Mutations in a minibinder against ribosomal protein S12

The starting design is a helical minibinder of 76 residues that lays its first and third helices against a helical face of its target, the 40S ribosomal protein S12 from Euplotidae. Every structure and change in binding described here comes from computation, with nothing measured.

Target sequence: MADTEDVAALPKPEEKKQEKSILTELPKVIQKSQINDGLVHGLNEVVKALDRKEAQLCLLADDCAEDKYKVLVEAFCHQNNIPLIHVSERNKLGEWLGYFKRDEEGKIRKLRGVSSCALKEFGESTSALEYVLNYAKEEARHN

Starting binder sequence: YKSFDKIMLAKMIRVLINYLSKKYKGEKFDDKIDKFKKKFKKTLKKIEQNEKDEDDLEDILDDFLELADEFMEEEN

Folding the sequences together gives this model.
């Protein structure tokens, strides 16, 4: 349907409908954790955090270049009852962690992918954190 | 690719054995994992005797992860 609205003033939408999704809320949780020095990444540091039961949440990219490491992270999360959320791409995780630079036009450059990270501290509780933790519970129940 | 010491490598192998043994209990995986358990124990003994080192644990870890990946792929 083309925009055939009469010249009458548009109804003002009362709000921006920001439907929450894992893609909108997880970056907020990541940022808060980073500010509180509570996030580690890289297989070595992630496995250590999981083994010591210091991690409260783990993220794992589905396109991890080393499929062998996915099983290892899954095993440690399972053994220590740490919630695990799968993220579709390493590049998305890297973008959320800020592993890039911007050029003069504001375009992202030098993005580094991240295969996994562990959040040891969340900082202050937020609605984003509640959403993310509930999402992790729902994902575990469905598989 | 990683610089885990032998204590951590051995723990990683133990964690994987426990996880996969529970996940695939009662399937054809049991016989294969028993063979890996024996090889792992033998390697640990030789490390105590300075006949093997971390590289040999890395090899066991890699072989075990390949086995696990093959079995999980069949499930899909």
């Amino acid at each position: 349907m083309a925009d055939t609205e009469d010249v009458a003033a548009l109804p003002k939408p009362e709000e921006k409908k920001q439907e929450k999704s894992i893609l909108t809320e997880l970056p907020k949780v990541i940022q808060k954790s980073q500010i509180n020095d509570g996030l580690v990444h890289g297989l070595n540091e992630v496995v250590k955090a999981l083994d010591r039961k210091e991690a409260q949440l783990c993220l794992l990219a589905d396109d991890c270049a080393e499929d062998k490491y996915k099983v290892l992270v899954e095993a440690f999360c399972h053994q220590n009852n740490i919630p695990l959320i799968h993220v579709s791409e390493r590049n998305k995780l890297g973008e959320w962690l800020g592993y890039f630079k911007r050029d003069e036009e504001g375009k992202i450059r030098k993005l580094r992918g991240v295969s996994s990270c562990a959040l040891k501290e969340f900082g202050e509780s937020t609605s984003a954190l509640e959403y993310v933790l509930n999402y992790a519970k729902e994902e575990a129940r469905h598989n | 690719y990683k610089s885990f010491d032998k204590i951590m490598l051995a723990k990683m192998i133990r964690v994987l054995i426990n996880y996969l043994s529970k996940k695939y209990k009662g399937e054809k995986f049991d016989d294969k994992i028993d063979k890996f358990k024996k090889k792992f124990k033998k390697t640990l003994k030789k490390i105590e005797q300075n006949e093997k080192d971390e590289d040999d644990l890395e090899d066991i870890l890699d072989d075990f992860l390949e086995l696990a990946d093959e079995f999980m792929e069949e499930e899909n």

Binder helix 1 supplies most of the interface. Its M8, M12, V15 and L16 cover a largely nonpolar patch around target V71, L72, A75 and F76. Binder K11 forms a salt bridge with target D51, and binder Y19 lies across target E74, A75 and H78. In the loop before this helix, binder F4 rests on target N44 and V47. On binder helix 3, L65 meets target K68 and V71, M72 also reaches target V71, and D69 sits near a like charge, target D67.

Each mutant is built on and compared with the parent, the best design so far, which at first is the starting design.

What happens when the binder takes Y1E, M8L, V15Q and D69E together?

Result: The mutant is predicted to bind far worse and cannot be placed reliably on the target. In the parent, Y1 grazes target Y69, M8 meets target D51 and F76, and V15 sits against target A75, F76 and Q79. A polar glutamine may suit that last site poorly, and D69E keeps the negative charge that lay near target D67, but no single mutation can be blamed.

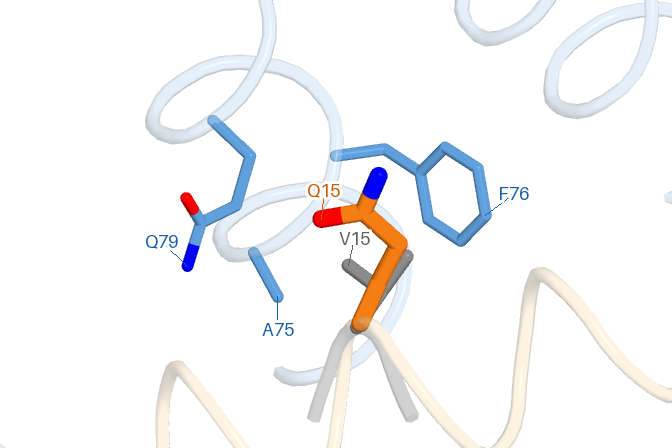
V15Q beside target A75, F76 and Q79, with the old side chain in gray, the new one in orange and target residues in blue. The close-ups each come from a single predicted structure, whose polar contacts are dashed; the text goes by what most predictions agree on, which may be fewer bonds.

How does a mutant with F4H, Y19Q and L65I fare?

Result: It is a far poorer predicted binder, with no dependable bound structure. All three parent residues touch the target, F4 and Y19 at opposite ends of the interface. Making one ring more polar and removing the other plausibly weakens the packing at both ends.

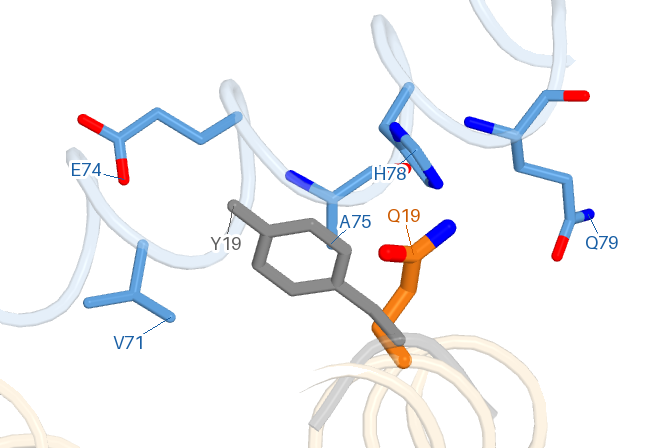
Y19Q near target E74, A75 and H78, with the mutant laid onto the parent's pose.

What is the effect of M12L, L20V and L65I?

Result: This mutant is predicted to bind worse. Binder M12 reaches target L72 and F76, whereas leucine keeps only F76. V20 loses a faint touch on target V71, while I65 retains target K68 and V71. Binder M8, L16 and M72 also lose contacts, which suggests that shape matters on this patch even when every replacement is nonpolar.

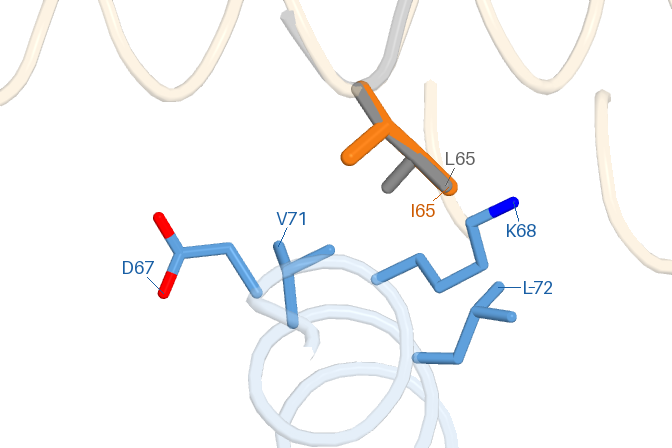
L65I with target D67, K68, V71 and L72.

What does L61T, in binder helix 3, do alone?

Result: Predicted binding is about the same, and the parent stays. Neither leucine nor threonine makes a lasting target contact here. Elsewhere, binder K23 gains a salt bridge with target E74, binder D69 meets target K68, and target V71 trades binder L65 for Y19, with no evident net benefit.

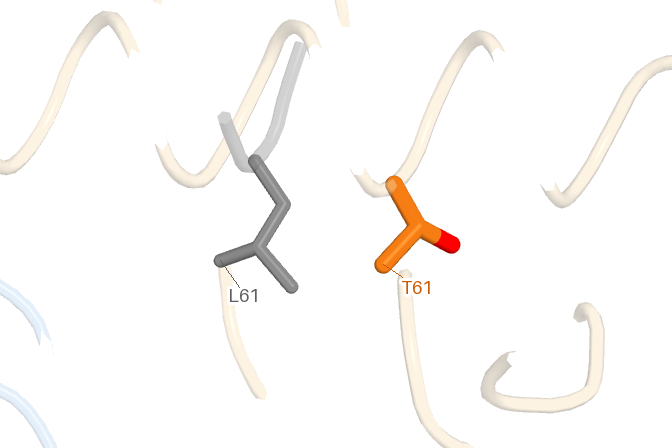
L61T, with the parent laid onto the mutant's pose and no target residue near enough to draw.

What follows from combining K2P, Y19M and L20W?

Result: The combination is predicted to bind far worse, and its position on the target is uncertain. In the parent, K2 makes no regular contact, Y19 covers target E74, A75 and H78, and L20 just reaches target V71. Losing the tyrosine ring or crowding its neighbourhood with tryptophan could each be responsible, and the proline cannot be ruled out.

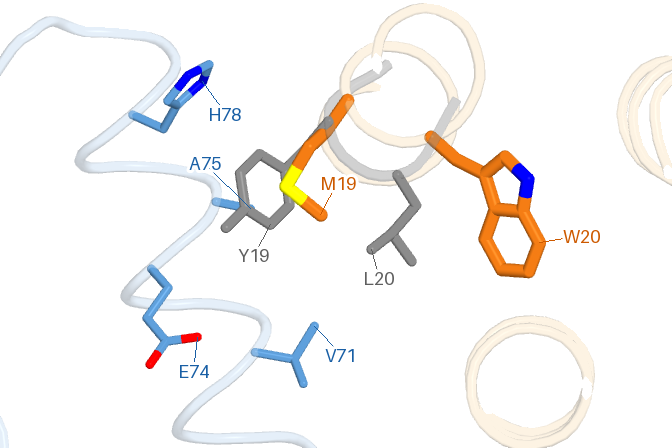
Y19M and L20W with target V71, E74, A75 and H78.

How does Y19W by itself compare with the parent?

Result: It makes a poorer predicted binder. Tryptophan keeps target A75 and H78 but exchanges target E74 for V71, while binder L16 loses target V71 and L72. The larger ring seems to intrude on the packing of its neighbour one helical turn away.

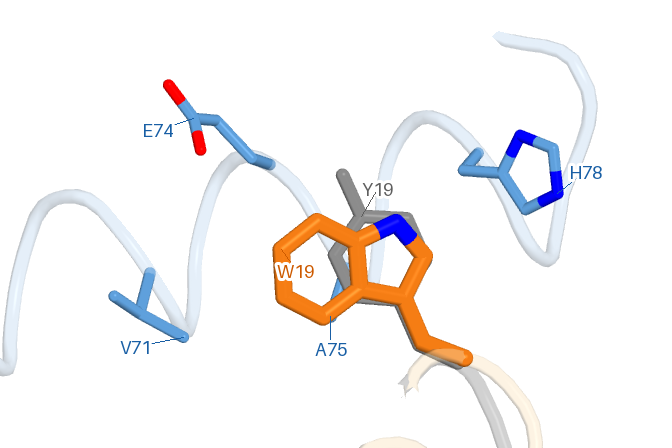
Y19W among target V71, E74, A75 and H78.

What does L65E do on binder helix 3?

Result: The mutant is predicted to bind worse. Glutamate stays against target K68 and forms a salt bridge with it, but lacks leucine's contact with target V71. A new charge pair apparently does not repay the cost of placing a carboxylate at the rim of a nonpolar patch.

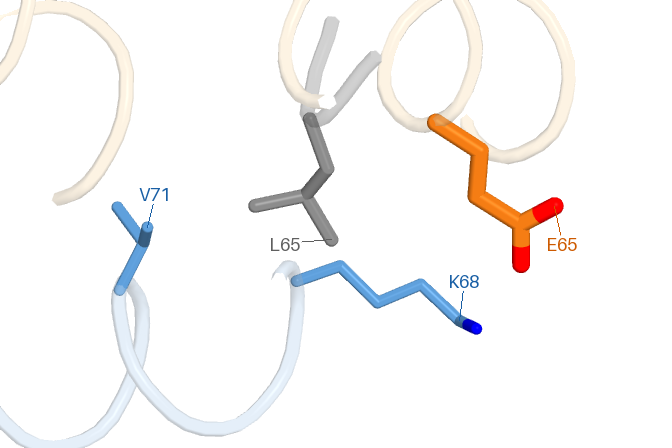
L65E beside target K68 and V71.

What does D62N do, one turn earlier on that helix?

Result: There is little change in predicted binding, so the mutation is not kept. Aspartate and asparagine both only skim target K68, which may be why the charge matters little. Binder Y19 loses target E74, and binder D69 is no longer close to target D67.

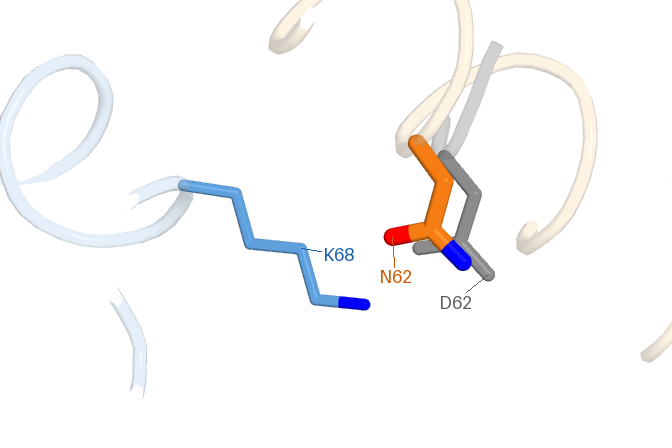
D62N beside target K68.

How do F4H, V15L and L65Q act together?

Result: They give a far poorer predicted binder, for which no trustworthy placement emerges. In the parent, F4 meets target V47, V15 meets target F76 and L65 meets target V71. Histidine and glutamine add polarity at these nonpolar contacts, and leucine may be too large at position 15, but their effects cannot be separated.

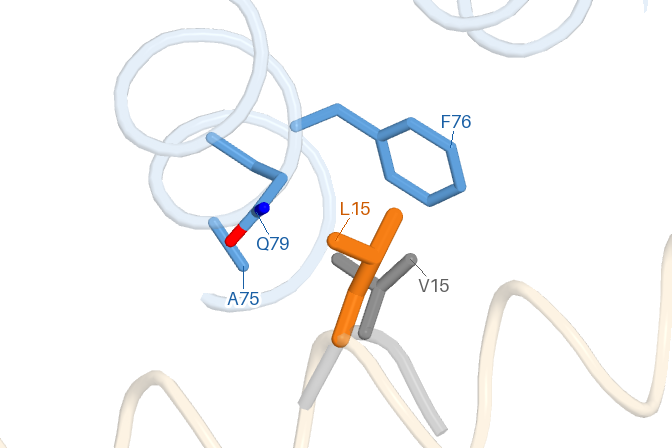
V15L with target A75, F76 and Q79.

What is the effect of M72K, near the end of binder helix 3?

Result: This mutant is predicted to bind better and becomes the parent. Methionine lay against target V71, whereas lysine sits near target K70, a like charge. Binder Y19 and A68 pick up target V71, while binder L65 lets go of it and binder L16 loses target L72. These contacts do not clearly explain the gain.

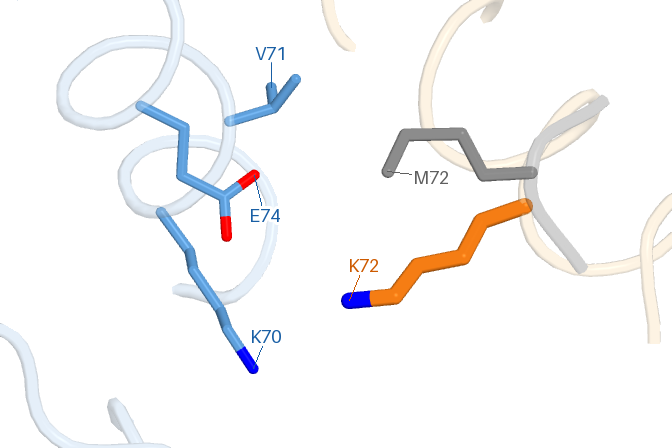
M72K with target K70, V71 and E74.

With K72 in place, what do S3G, K22Y, K52F and D59K do?

Result: The set is predicted to bind worse. Glycine gives up serine's hydrogen bond to target N44, although the backbone of binder K2 forms one instead. Y22 rests against target H78, which lysine only brushed. Binder positions 52 and 59 have no lasting target contact before or after, and the cause of the decline is unclear.

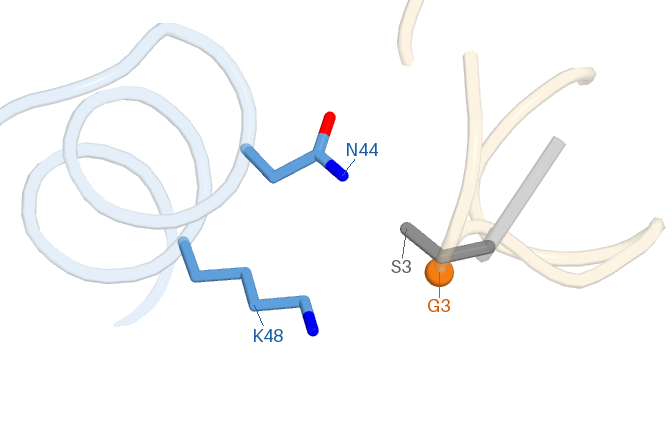
S3G near target N44 and K48.

How does the combination Y24K, D69V and E73K fare?

Result: It is a better predicted binder, and all three mutations carry forward. Binder D69 has no regular contact in the parent, but valine nestles against target D67, K68 and V71. K73 lightly touches the acidic target D67, position 24 stays off the interface, and binder D62 gains a salt bridge with target K68. The valine's new packing is a plausible cause, as is removing negative charge near target D67, though neither is tested alone.

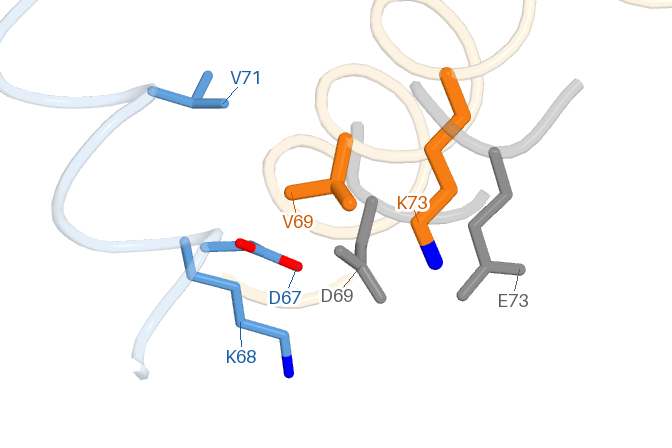
D69V and E73K with target D67, K68 and V71.

What does K22Y alone do in this parent?

Result: The mutant is predicted to bind about equally well and is not kept. Binder K22, on helix 1, already lies against target H78 here. Tyrosine makes the same contact, so the ring seems to add little.

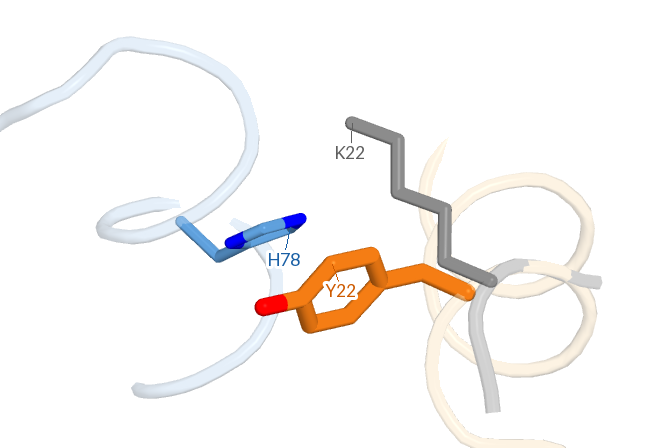
K22Y beside target H78.

What happens with K72V?

Result: A poorer predicted binder comes of it. In this parent, binder K72 forms a salt bridge with target E74, while valine merely grazes target V71. Binder N18 also loses its hydrogen bond to target Q79, and gains elsewhere, including a salt bridge from binder K73 to target D67, do not make up the difference. Since lysine outperforms both methionine and valine, this position appears to favor a long, positive side chain.

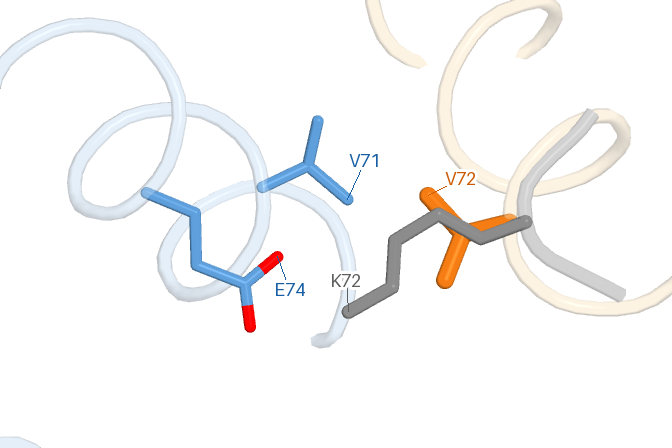
K72V with target V71 and E74.

How does a mutant carrying M12I, K22Y, D34L and K52F compare?

Result: It is predicted to bind worse. Binder M12 spans target V47, L72 and F76, but the shorter, branched isoleucine reaches only F76, and binder L65 loses target L72 too. Y22 keeps target H78, and binder positions 34 and 52 remain outside the interface. Thinner packing might contribute, as might the new nonpolar residues away from the target.

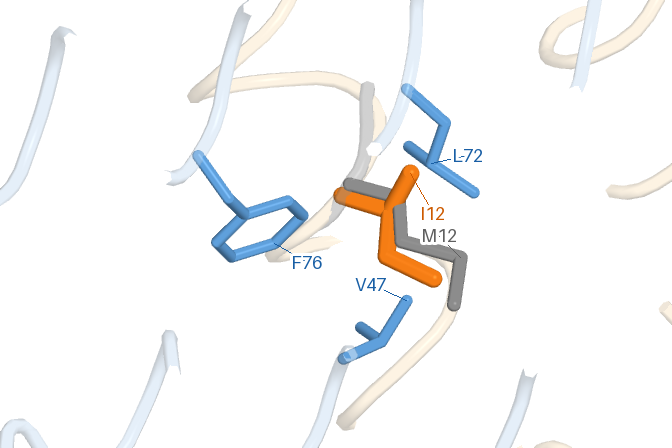
M12I with target V47, L72 and F76.

What do S3G, K22Y, K32R and D62N do together?

Result: The mutant is predicted to bind better and takes over as parent. The hydrogen bond to target N44 again passes from binder S3 to the K2 backbone. N62 replaces a salt bridge to target K68 with a hydrogen bond, Y22 keeps target H78, and R32 stays off the interface. Binder Y19 also regains target E74. The source of the gain is uncertain, because K22Y and D62N each changed little alone, and S3G appeared earlier in a poorer predicted binder.

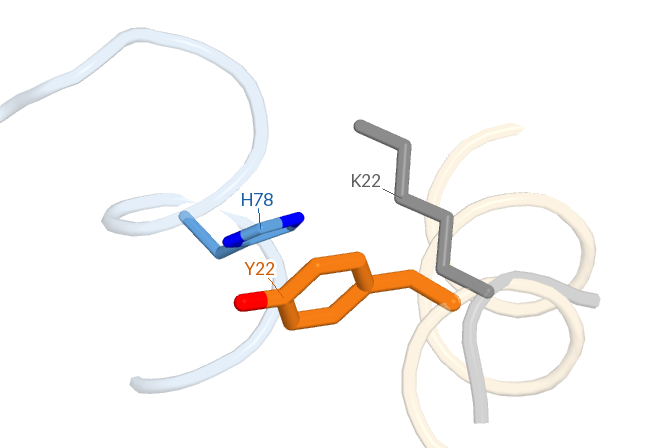
K22Y next to target H78.

What is the effect of M12I, K23F and D34L on this parent?

Result: Predicted binding is essentially unchanged, and the parent stands. Isoleucine again holds target F76 and gives up target L72, while binder positions 23 and 34 make no lasting contact. M12I and D34L can therefore be tolerated. Their earlier setback may reflect the accompanying K52F or the different parent, in which M12 also reached target V47.

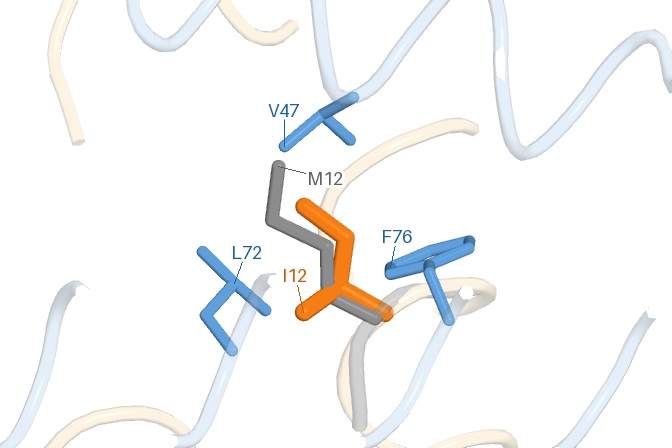
M12I beside target V47, L72 and F76.

How do G3M, K11E, V15I and L65S fare as a set?

Result: Together they make a far poorer predicted binder. K11E turns the salt bridge with target D51 into a meeting of negative charges, and serine at binder position 65 keeps target K68 but loses target L72. I15 preserves valine's contacts, and M3, like glycine, only skims target N44. The hydrogen bonds from binder K2 and N18 disappear as well. Charge repulsion and lost packing are the likeliest causes.

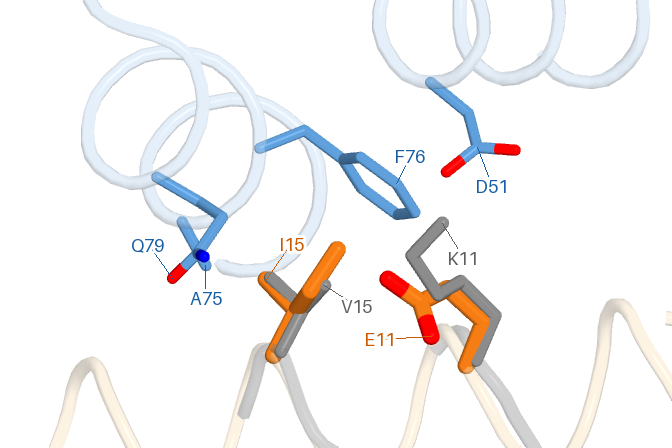
V15I and K11E with target D51, A75, F76 and Q79.

What happens with F4V, L65E and V69A?

Result: This mutant is predicted to bind far worse. Binder F4 covers target L43, N44 and V47, whereas valine scarcely reaches N44. E65 keeps target K68 but loses target L72, and A69 retains only a light touch on target D67. Binder E66 also loses its salt bridge with target K68. Stripping nonpolar surface from both the loop and helix 3 probably accounts for the decline, in keeping with the result for L65E alone.

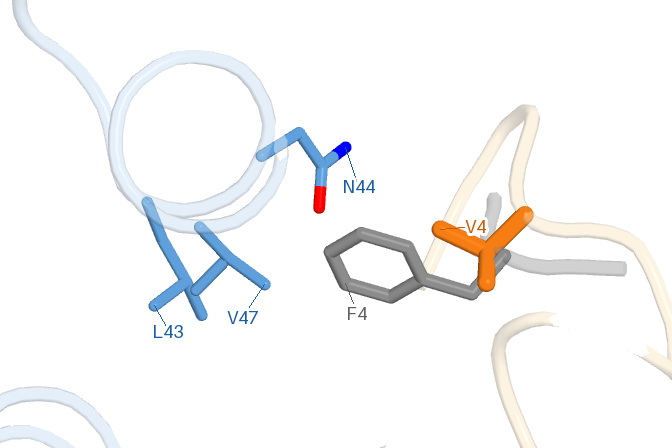
F4V with target L43, N44 and V47.

The best design overall carries S3G, K22Y, Y24K, K32R, D62N, D69V, M72K and E73K. It is a far better predicted binder than the starting design, and its interface is modelled with confidence.

Final binder sequence: YKGFDKIMLAKMIRVLINYLSYKKKGEKFDDRIDKFKKKFKKTLKKIEQNEKDEDDLEDILNDFLELAVEFKKEEN

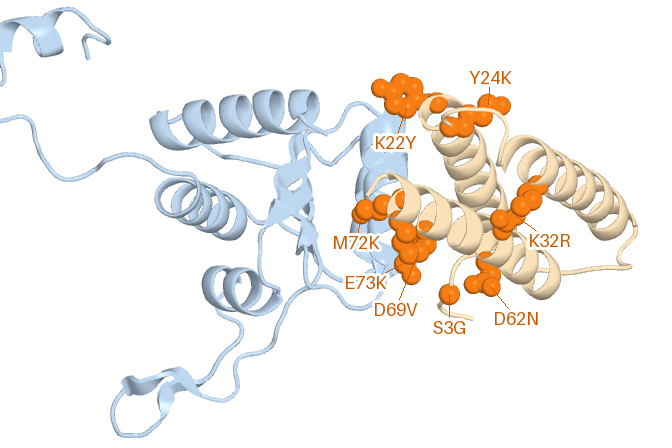
The whole final complex, with the target in pale blue, the binder in pale orange and side chains that differ from the start as orange spheres.

Against this target, the predictions favor a well-fitted nonpolar core. Binder M8, M12, V15 and L16 cover the patch around target L72, A75 and F76, while binder L65, A68 and V69 cover the stretch around target K68 and V71. Aromatic rings flank this core, with binder F4 on target L43, N44 and V47, and binder Y19 on target E74, A75 and H78. Single mutations support tyrosine over tryptophan at binder position 19 and leucine over glutamate at 65. The case for F4 and V69 rests on combined mutations, and position 12 can accept isoleucine in at least one setting.

Around the rim, the predictions favor complementary polar partners: binder K11 for target D51, binder K72 for target E74, binder N62 and E66 for target K68, and hydrogen bonds to target N44 and Q79. They disfavor mutants that put an acid opposite target D51, shrink the main packing residues or make them polar, enlarge the ring at binder position 19, or have methionine or valine in place of lysine at binder position 72.